Biochemist: The target is thioredoxin: MVAEISDQDFDVEVLKSDLPVLVDFWAPWCQPCLQLAPTLEVMATKLKGKIKIVKMDVEENTDNPSKLGIRSIPTLMIFKNGKLSATKIGSLPDGALLEWIEKSISGS

The starting minibinder is: SRVEKTLGAARLLFRIFPEESFPERVRNMNKVQQEALRAYIERLLRKLENIKVKEPEEEKERKAHIEKLREYLRIMEEVKRAQ

Here is the predicted structure of the unmutated complex.
């Protein structure tokens, strides 16, 4: 299950997480974002215990998207040990997304 | 602060939707997405119109954002009429 987080939650839920964290930056008016959401729910279940997957609505939360230089959505960012480790802009087919996540977890 | 967050929201919107590409981006949305974006822009415009800004630089930015958001709404109406 992909939890929504806020700017207030970001430090605790993302930067201080014991697991790698994938953050999905999205908005209700973004159709590719809406199409990606079910895939991320599947990934969250499949990868439970290996990576935490959360989402941040850029309509309601602007501090972290601005600080991180978000210029388009969907954008996926993976954080490891409190640092940005990987960025993917746009959506991906399910297989490519899983591969990208697994590569990002295993430490390149 | 509320002022910083409201100005920041406008900056982020303009980063995602640069003025030069905005009409084409809207044309490529379906009607549901266009309406959702219009509603957001209208809400953000209302927030900007109703905040009290004391700093001259922020007031200049607030006014510039208001003018640009009004132009974005005009563009969205033009796209709607052409469809």
């Amino acid at each position: 299950m992909v939890a929504e987080i806020s700017d207030q939650d970001f430090d605790v839920e993302v930067l201080k997480s014991d697991l790698p964290v994938l953050v999905d930056f999205w908005a209700p008016w973004c159709q590719p974002c809406l199409q990606l959401a079910p895939t991320l729910e599947v990934m969250a279940t499949k990868l439970k215990g290996k990576i935490k997957i959360v989402k941040m609505d850029v309509e309601e939360n602007t501090d972290n998207p601005s600080k991180l230089g978000i210029r388009s959505i969907p954008t996926l960012m993976i954080f490891k040990n409190g640092k940005l480790s990987a960025t993917k802009i746009g959506s991906l087919p399910d297989g490519a997304l899983l591969e990208w996540i697994e590569k990002s977890i295993s430490g390149s | 602060s509320r002022v910083e967050k409201t100005l920041g929201a406008a900056r982020l919107l303009f980063r995602i939707f640069p003025e030069e590409s905005f009409p084409e981006r809207v044309r490529n949305m379906n009607k549901v997405q266009q309406e959702a974006l219009r509603a957001y822009i209208e809400r953000l415009l209302r927030k900007l119109e109703n905040i009290k800004v004391k700093e001259p630089e922020e007031e200049k930015e607030r006014k510039a954002h208001i003018e640009k958001l009004r132009e974005y709404l005009r563009i969205m109406e033009e796209v709607k009429r052409a469809q």

Structural biologist: Every structure and effect here comes from a computed prediction of the interface, with nothing measured.

Biochemist: What does L12Q do in the binder's first helix?

Structural biologist: It is predicted to diminish binding sharply. Leu12 rests against target Thr62 and Pro65, and with glutamine the model cannot place the binder reliably. That patch probably suits a hydrocarbon better than a polar amide.

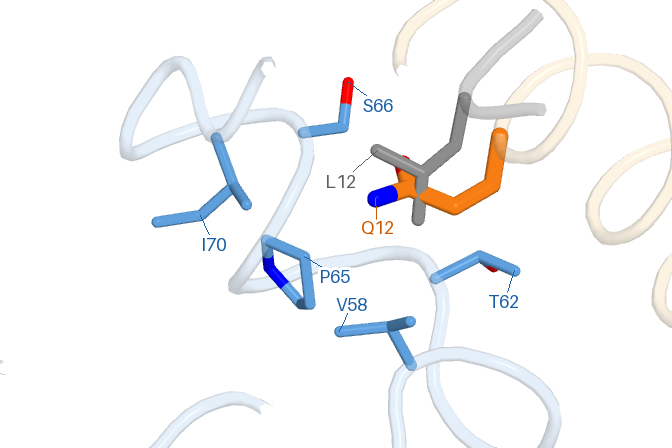
L12Q near target Thr62 and Pro65, with the old side chain gray, the new one orange and target residues blue. Each close-up shows one of several predicted models, with close polar atoms joined by dashes; the text goes by what most predictions agree on, which may be fewer bonds.

Biochemist: And L12V/Y40V, which also changes helix 3?

Structural biologist: By the model, this mutant is far less likely to bind. Leu12 normally meets target Thr62 and Pro65, and Tyr40 meets target Glu59, but now no dependable complex emerges. Valine may be too short at either site.

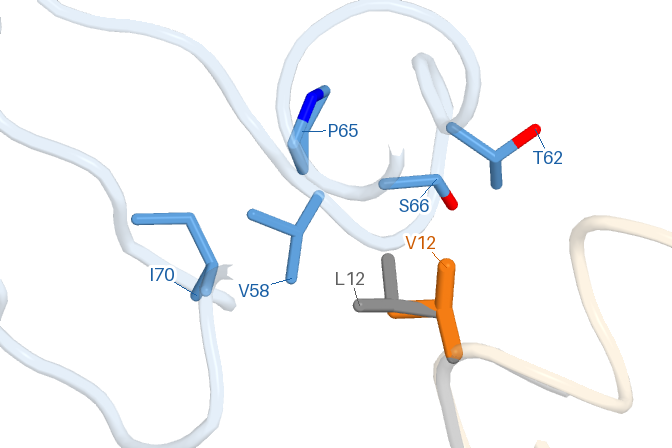
L12V overlaid on the earlier pose, near target Thr62 and Pro65.

Biochemist: What about L12H/Y40I?

Structural biologist: Predicted binding falls steeply, and the binder's position becomes uncertain. Histidine brings a polar ring to the leucine's site, while isoleucine removes the broad ring that lies against target Glu59. Either could be responsible.

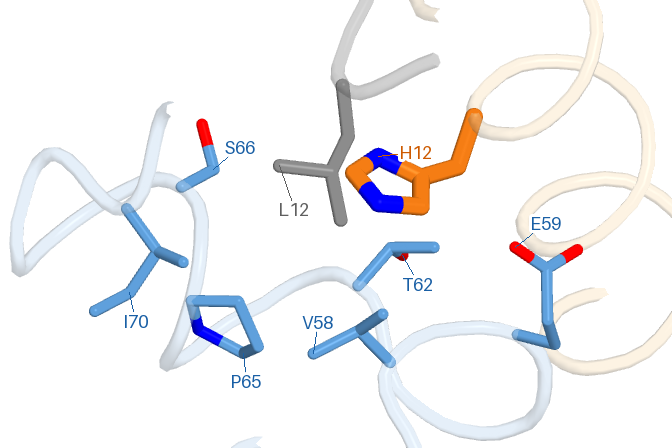
L12H beside target Val58, Thr62 and Pro65.

Biochemist: How does R43Q fare, in helix 3?

Structural biologist: It is much less likely to bind, by the model. Arg43 forms a salt bridge with target Glu59, whereas the mutant has no convincing placement. Glutamine is shorter and neutral, so charge, reach or both seem important.

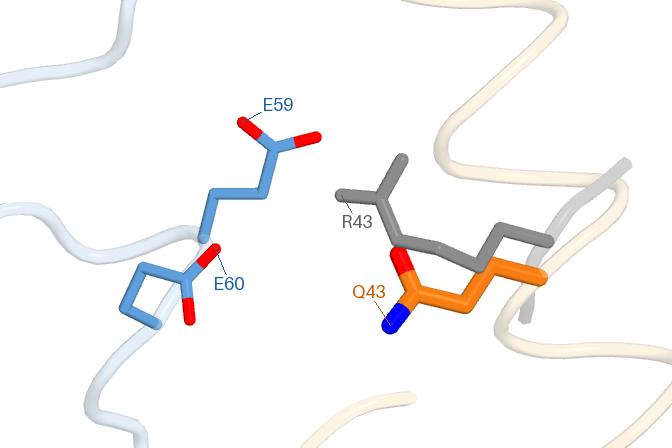
R43Q with target Glu59 and Glu60.

Biochemist: What happens with N30H, in the loop before helix 3?

Structural biologist: It is predicted to boost binding and becomes the running best. Histidine keeps asparagine's hydrogen bond to target Gln31 and also leans against that residue. Elsewhere, binder Arg15 gains a hydrogen bond to the backbone of target Ile70, so the benefit may not be purely local.

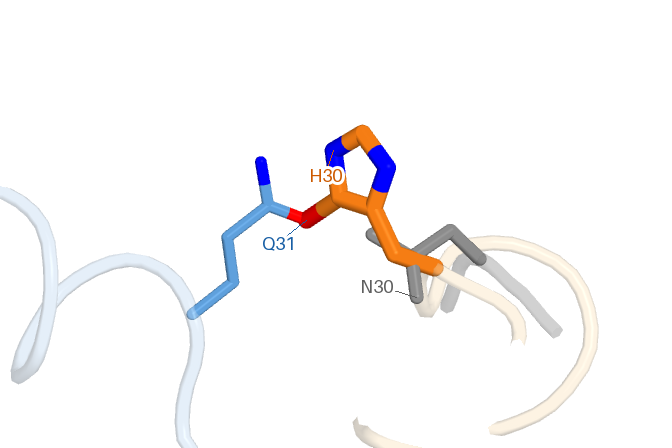
N30H next to target Gln31.

Biochemist: From there, what does H30A/V32K do?

Structural biologist: Predicted binding is essentially unchanged, so His30 and Val32 stay. Alanine gives up the contacts with target Gln31, and neither valine nor lysine at position 32, in helix 3, consistently reaches the target. The histidine's contacts appear dispensable, though compensation by lysine cannot be excluded.

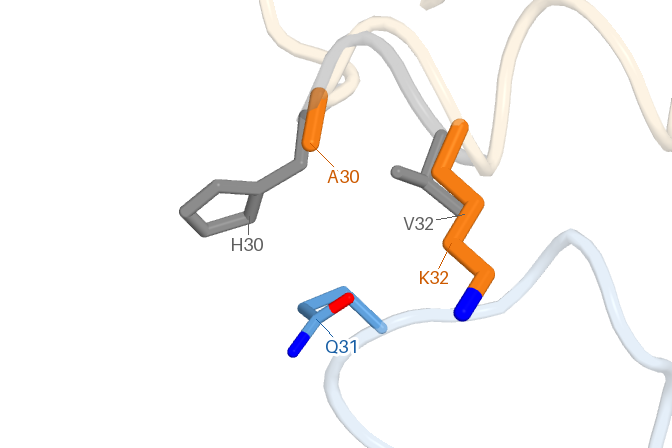
H30A/V32K with target Gln31.

Biochemist: And F17L, in the loop after helix 1?

Structural biologist: The model makes this mutant more likely to bind, and it becomes the running best. Leucine keeps phenylalanine's contact with target Trp29. Meanwhile, binder Ile16 reaches target Ile73, binder Met29 joins in against Trp29, and binder Arg43 adds a salt bridge to target Glu60. A smaller hydrophobic residue may let its neighbors settle closer.

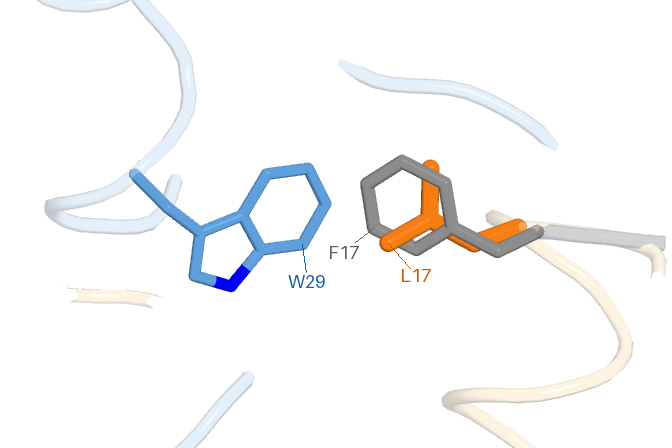
F17L beside target Trp29.

Biochemist: What about K68R, in helix 4?

Structural biologist: It leaves predicted binding about level and is not kept. Both residues are positive, and neither makes lasting contact with the target.

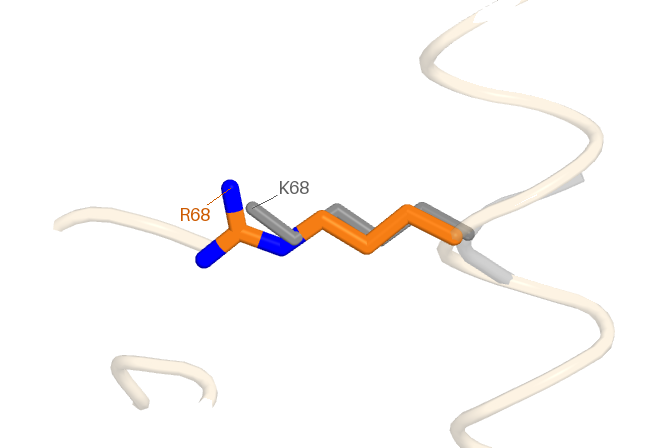
K68R, with no target residue near enough to draw.

Biochemist: How does K5L/Q33T do, in helices 1 and 3?

Structural biologist: The pair is predicted to diminish binding greatly. Lys5 has a salt bridge to target Asp63, while leucine only grazes target Thr62. Thr33 preserves glutamine's contact with target Trp29 and hydrogen bond to target Gln31, but binder Met29 leaves Trp29. The lost charge pair is a plausible cause, although threonine may contribute.

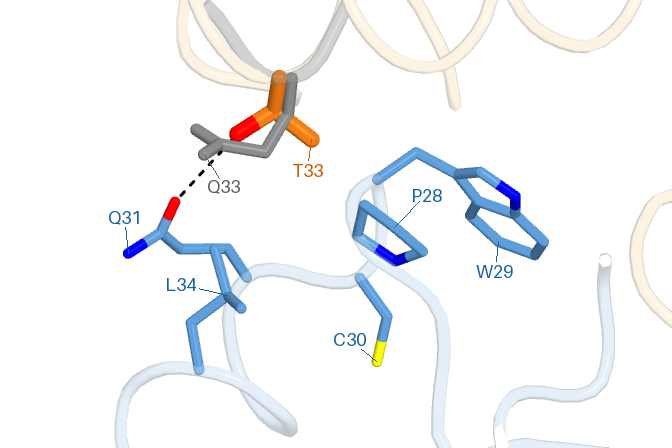
Q33T near target Trp29 and Gln31.

Biochemist: And R15W, in helix 1?

Structural biologist: Binding becomes far less likely, by the model. Arg15 hydrogen-bonds to the target backbone at Pro65, Ser66 and Ile70, and lies along target Gly69 and Arg71. Tryptophan retains only the Arg71 contact. Its rigid ring presumably cannot replace arginine's array of hydrogen-bond donors.

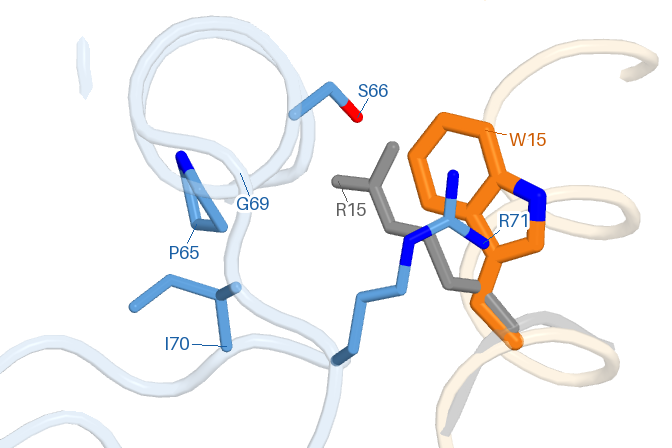
R15W with target Pro65, Ser66, Ile70 and Arg71.

Biochemist: What does K5Y/R15D give?

Structural biologist: A large drop in predicted binding. Asp15 forms a salt bridge with target Arg71 but loses the backbone hydrogen bonds. Tyr5 trades the bridge to target Asp63 for contact with target Thr62 and a hydrogen bond to the backbone of target Glu60. Binder Met29 and Ala36 also leave target Trp29. The new contacts apparently cannot cover these losses.

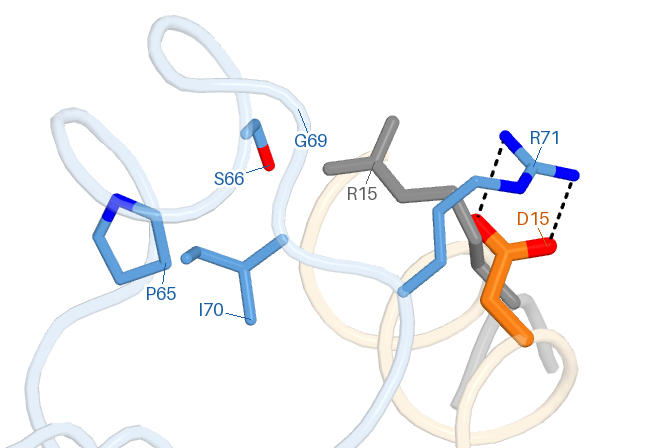
R15D near target Ser66, Ile70 and Arg71.

Biochemist: What about L17S?

Structural biologist: It is predicted to diminish binding severely. Leucine sits against target Trp29, and serine leaves the model without a trustworthy arrangement. Since phenylalanine also makes that contact, the position seems to need more nonpolar surface than serine offers.

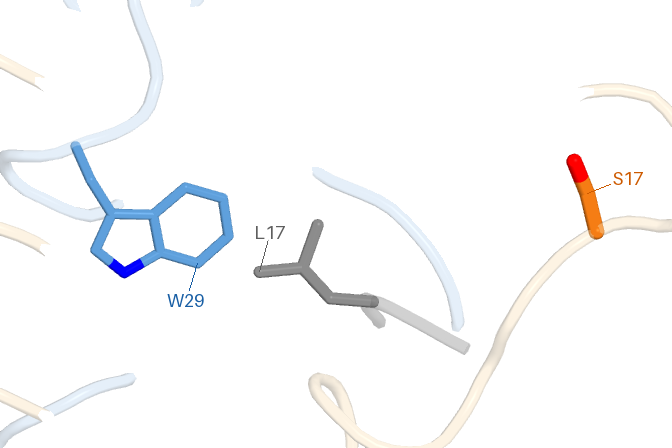
L17S superimposed on the earlier pose, beside target Trp29.

Biochemist: And L12N/I16D, both in helix 1?

Structural biologist: That mutant is far less likely to bind, by the model, and its docking is uncertain. Leu12 covers target Thr62 and Pro65, and Ile16 touches target Trp29 and Ile73. Burying an amide and a charge there probably costs too much lost hydration, though their effects cannot be separated.

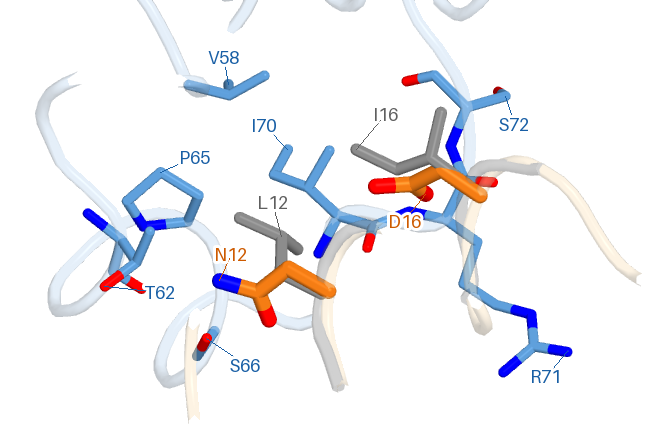
L12N/I16D overlaid on the earlier pose, near target Thr62, Pro65 and Ile70.

Biochemist: How does Y40R fare?

Structural biologist: It is predicted to diminish binding. Where tyrosine rests on target Glu59, arginine touches target Pro28, Glu59 and Glu60 and forms salt bridges with Asp57 and Glu60. However, binder Arg43 loses its bridge to Glu59, and binder His30 slips off target Gln31. The two arginines may compete for one acidic patch.

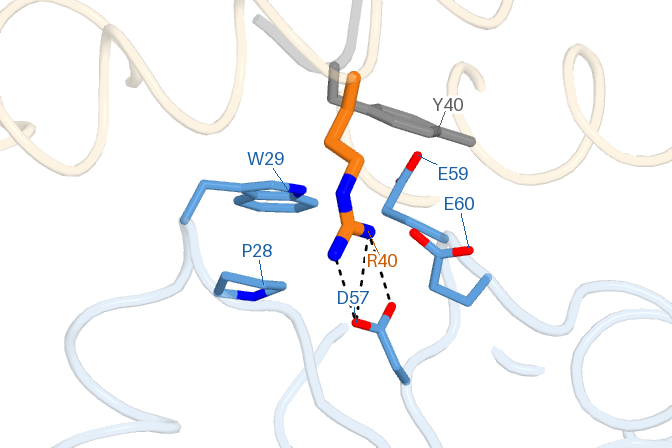
Y40R among target Pro28, Asp57, Glu59 and Glu60.

Biochemist: What happens with I16R?

Structural biologist: Modelled binding is greatly diminished. Isoleucine fits against target Trp29 and Ile73, while arginine yields no reliable complex. A long, charged side chain probably suits this hydrophobic spot poorly.

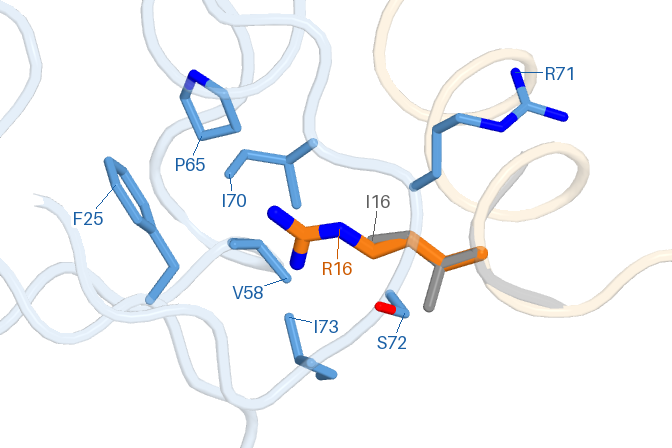
I16R placed on the earlier pose, near target Ile70, Arg71 and Ile73.

Biochemist: And L12F/Y40V?

Structural biologist: By the model, it is less likely to bind. Phe12 keeps target Pro65 but exchanges Thr62 for Val58, Ser66 and Ile70, and Val40 still touches target Glu59. Binder Arg15 loses its hydrogen bonds to target Pro65 and Ser66 and its contact with Gly69. The larger ring may displace that arginine, but valine could share the blame.

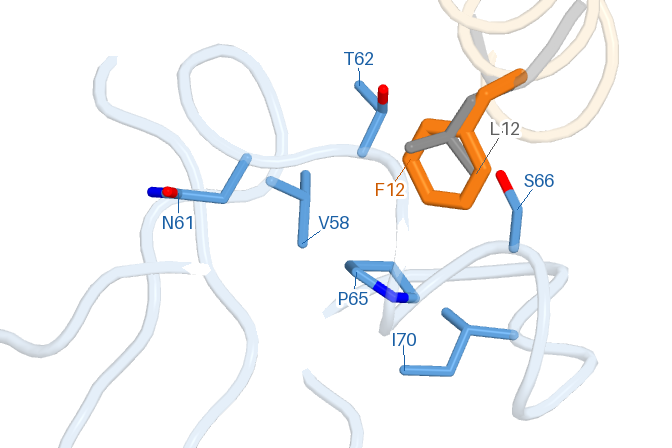
L12F with target Val58, Pro65, Ser66 and Ile70.

Biochemist: What does M29I do, in the binder loop before helix 3?

Structural biologist: Predicted binding diminishes. Methionine lies against target Trp29, which isoleucine hardly reaches. Binder Gln33 also loses its hydrogen bond to target Gln31, while picking up target Leu34. A flexible, unbranched chain may reach the tryptophan more easily.

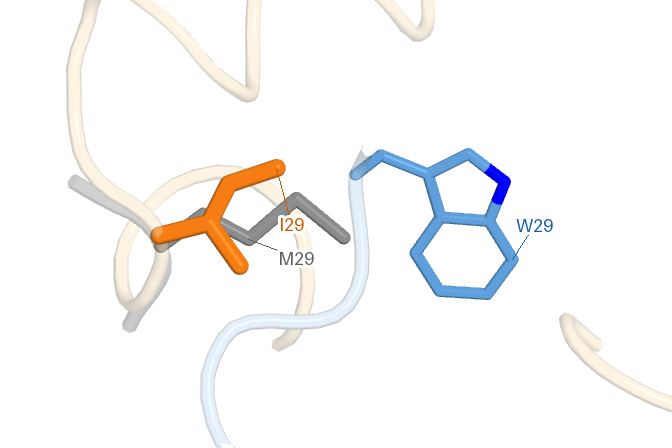
M29I beside target Trp29.

Biochemist: What about H30N/Q33S?

Structural biologist: This pair is predicted to boost binding and becomes the running best. His30 by now only rests against target Gln31, and the restored asparagine adds hydrogen bonding to it, including through backbone. Ser33 keeps glutamine's contact with target Trp29 and hydrogen bond to Gln31, and also nestles against Gln31. The shorter serine may let the loop approach, but neither substitution is isolated here.

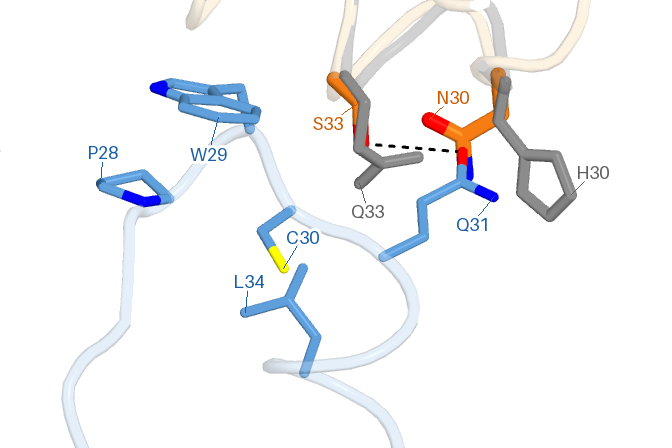
H30N/Q33S near target Trp29 and Gln31.

Biochemist: Which design is best overall?

Structural biologist: That last mutant, which by the model is far more likely to bind than the start and has a confidently predicted interface. With position 30 back to asparagine, it amounts to F17L/Q33S: SRVEKTLGAARLLFRILPEESFPERVRNMNKVSQEALRAYIERLLRKLENIKVKEPEEEKERKAHIEKLREYLRIMEEVKRAQ

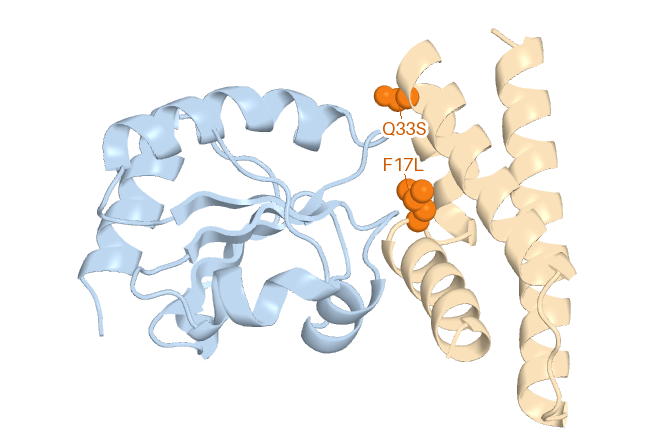
The final complex, with the target pale blue, the binder pale orange and the F17L/Q33S side chains as orange spheres.

Biochemist: So what does this target want from a binder?

Structural biologist: The predictions favor a hydrophobic cluster around target Trp29, built from binder Ile16, Leu17, Met29, Ala36 and Leu37, with binder Leu12 covering target Thr62 and Pro65. Shape counts too: leucine is preferred to phenylalanine at 17, and methionine to isoleucine at 29.

Around that core, they favor binder Arg15 for hydrogen bonds to the target backbone, Arg43 for salt bridges to target Glu59 and Glu60, and Tyr40 against Glu59. The small polar pair Asn30 and Ser33 suits target Gln31, and binder Lys5 may be worth keeping.

They disfavor polar or charged residues at binder positions 12, 16 and 17, replacing Arg15 or Arg43, and adding another arginine at 40. New contacts seem a poor trade when they disrupt those that Arg15 and Arg43 already make.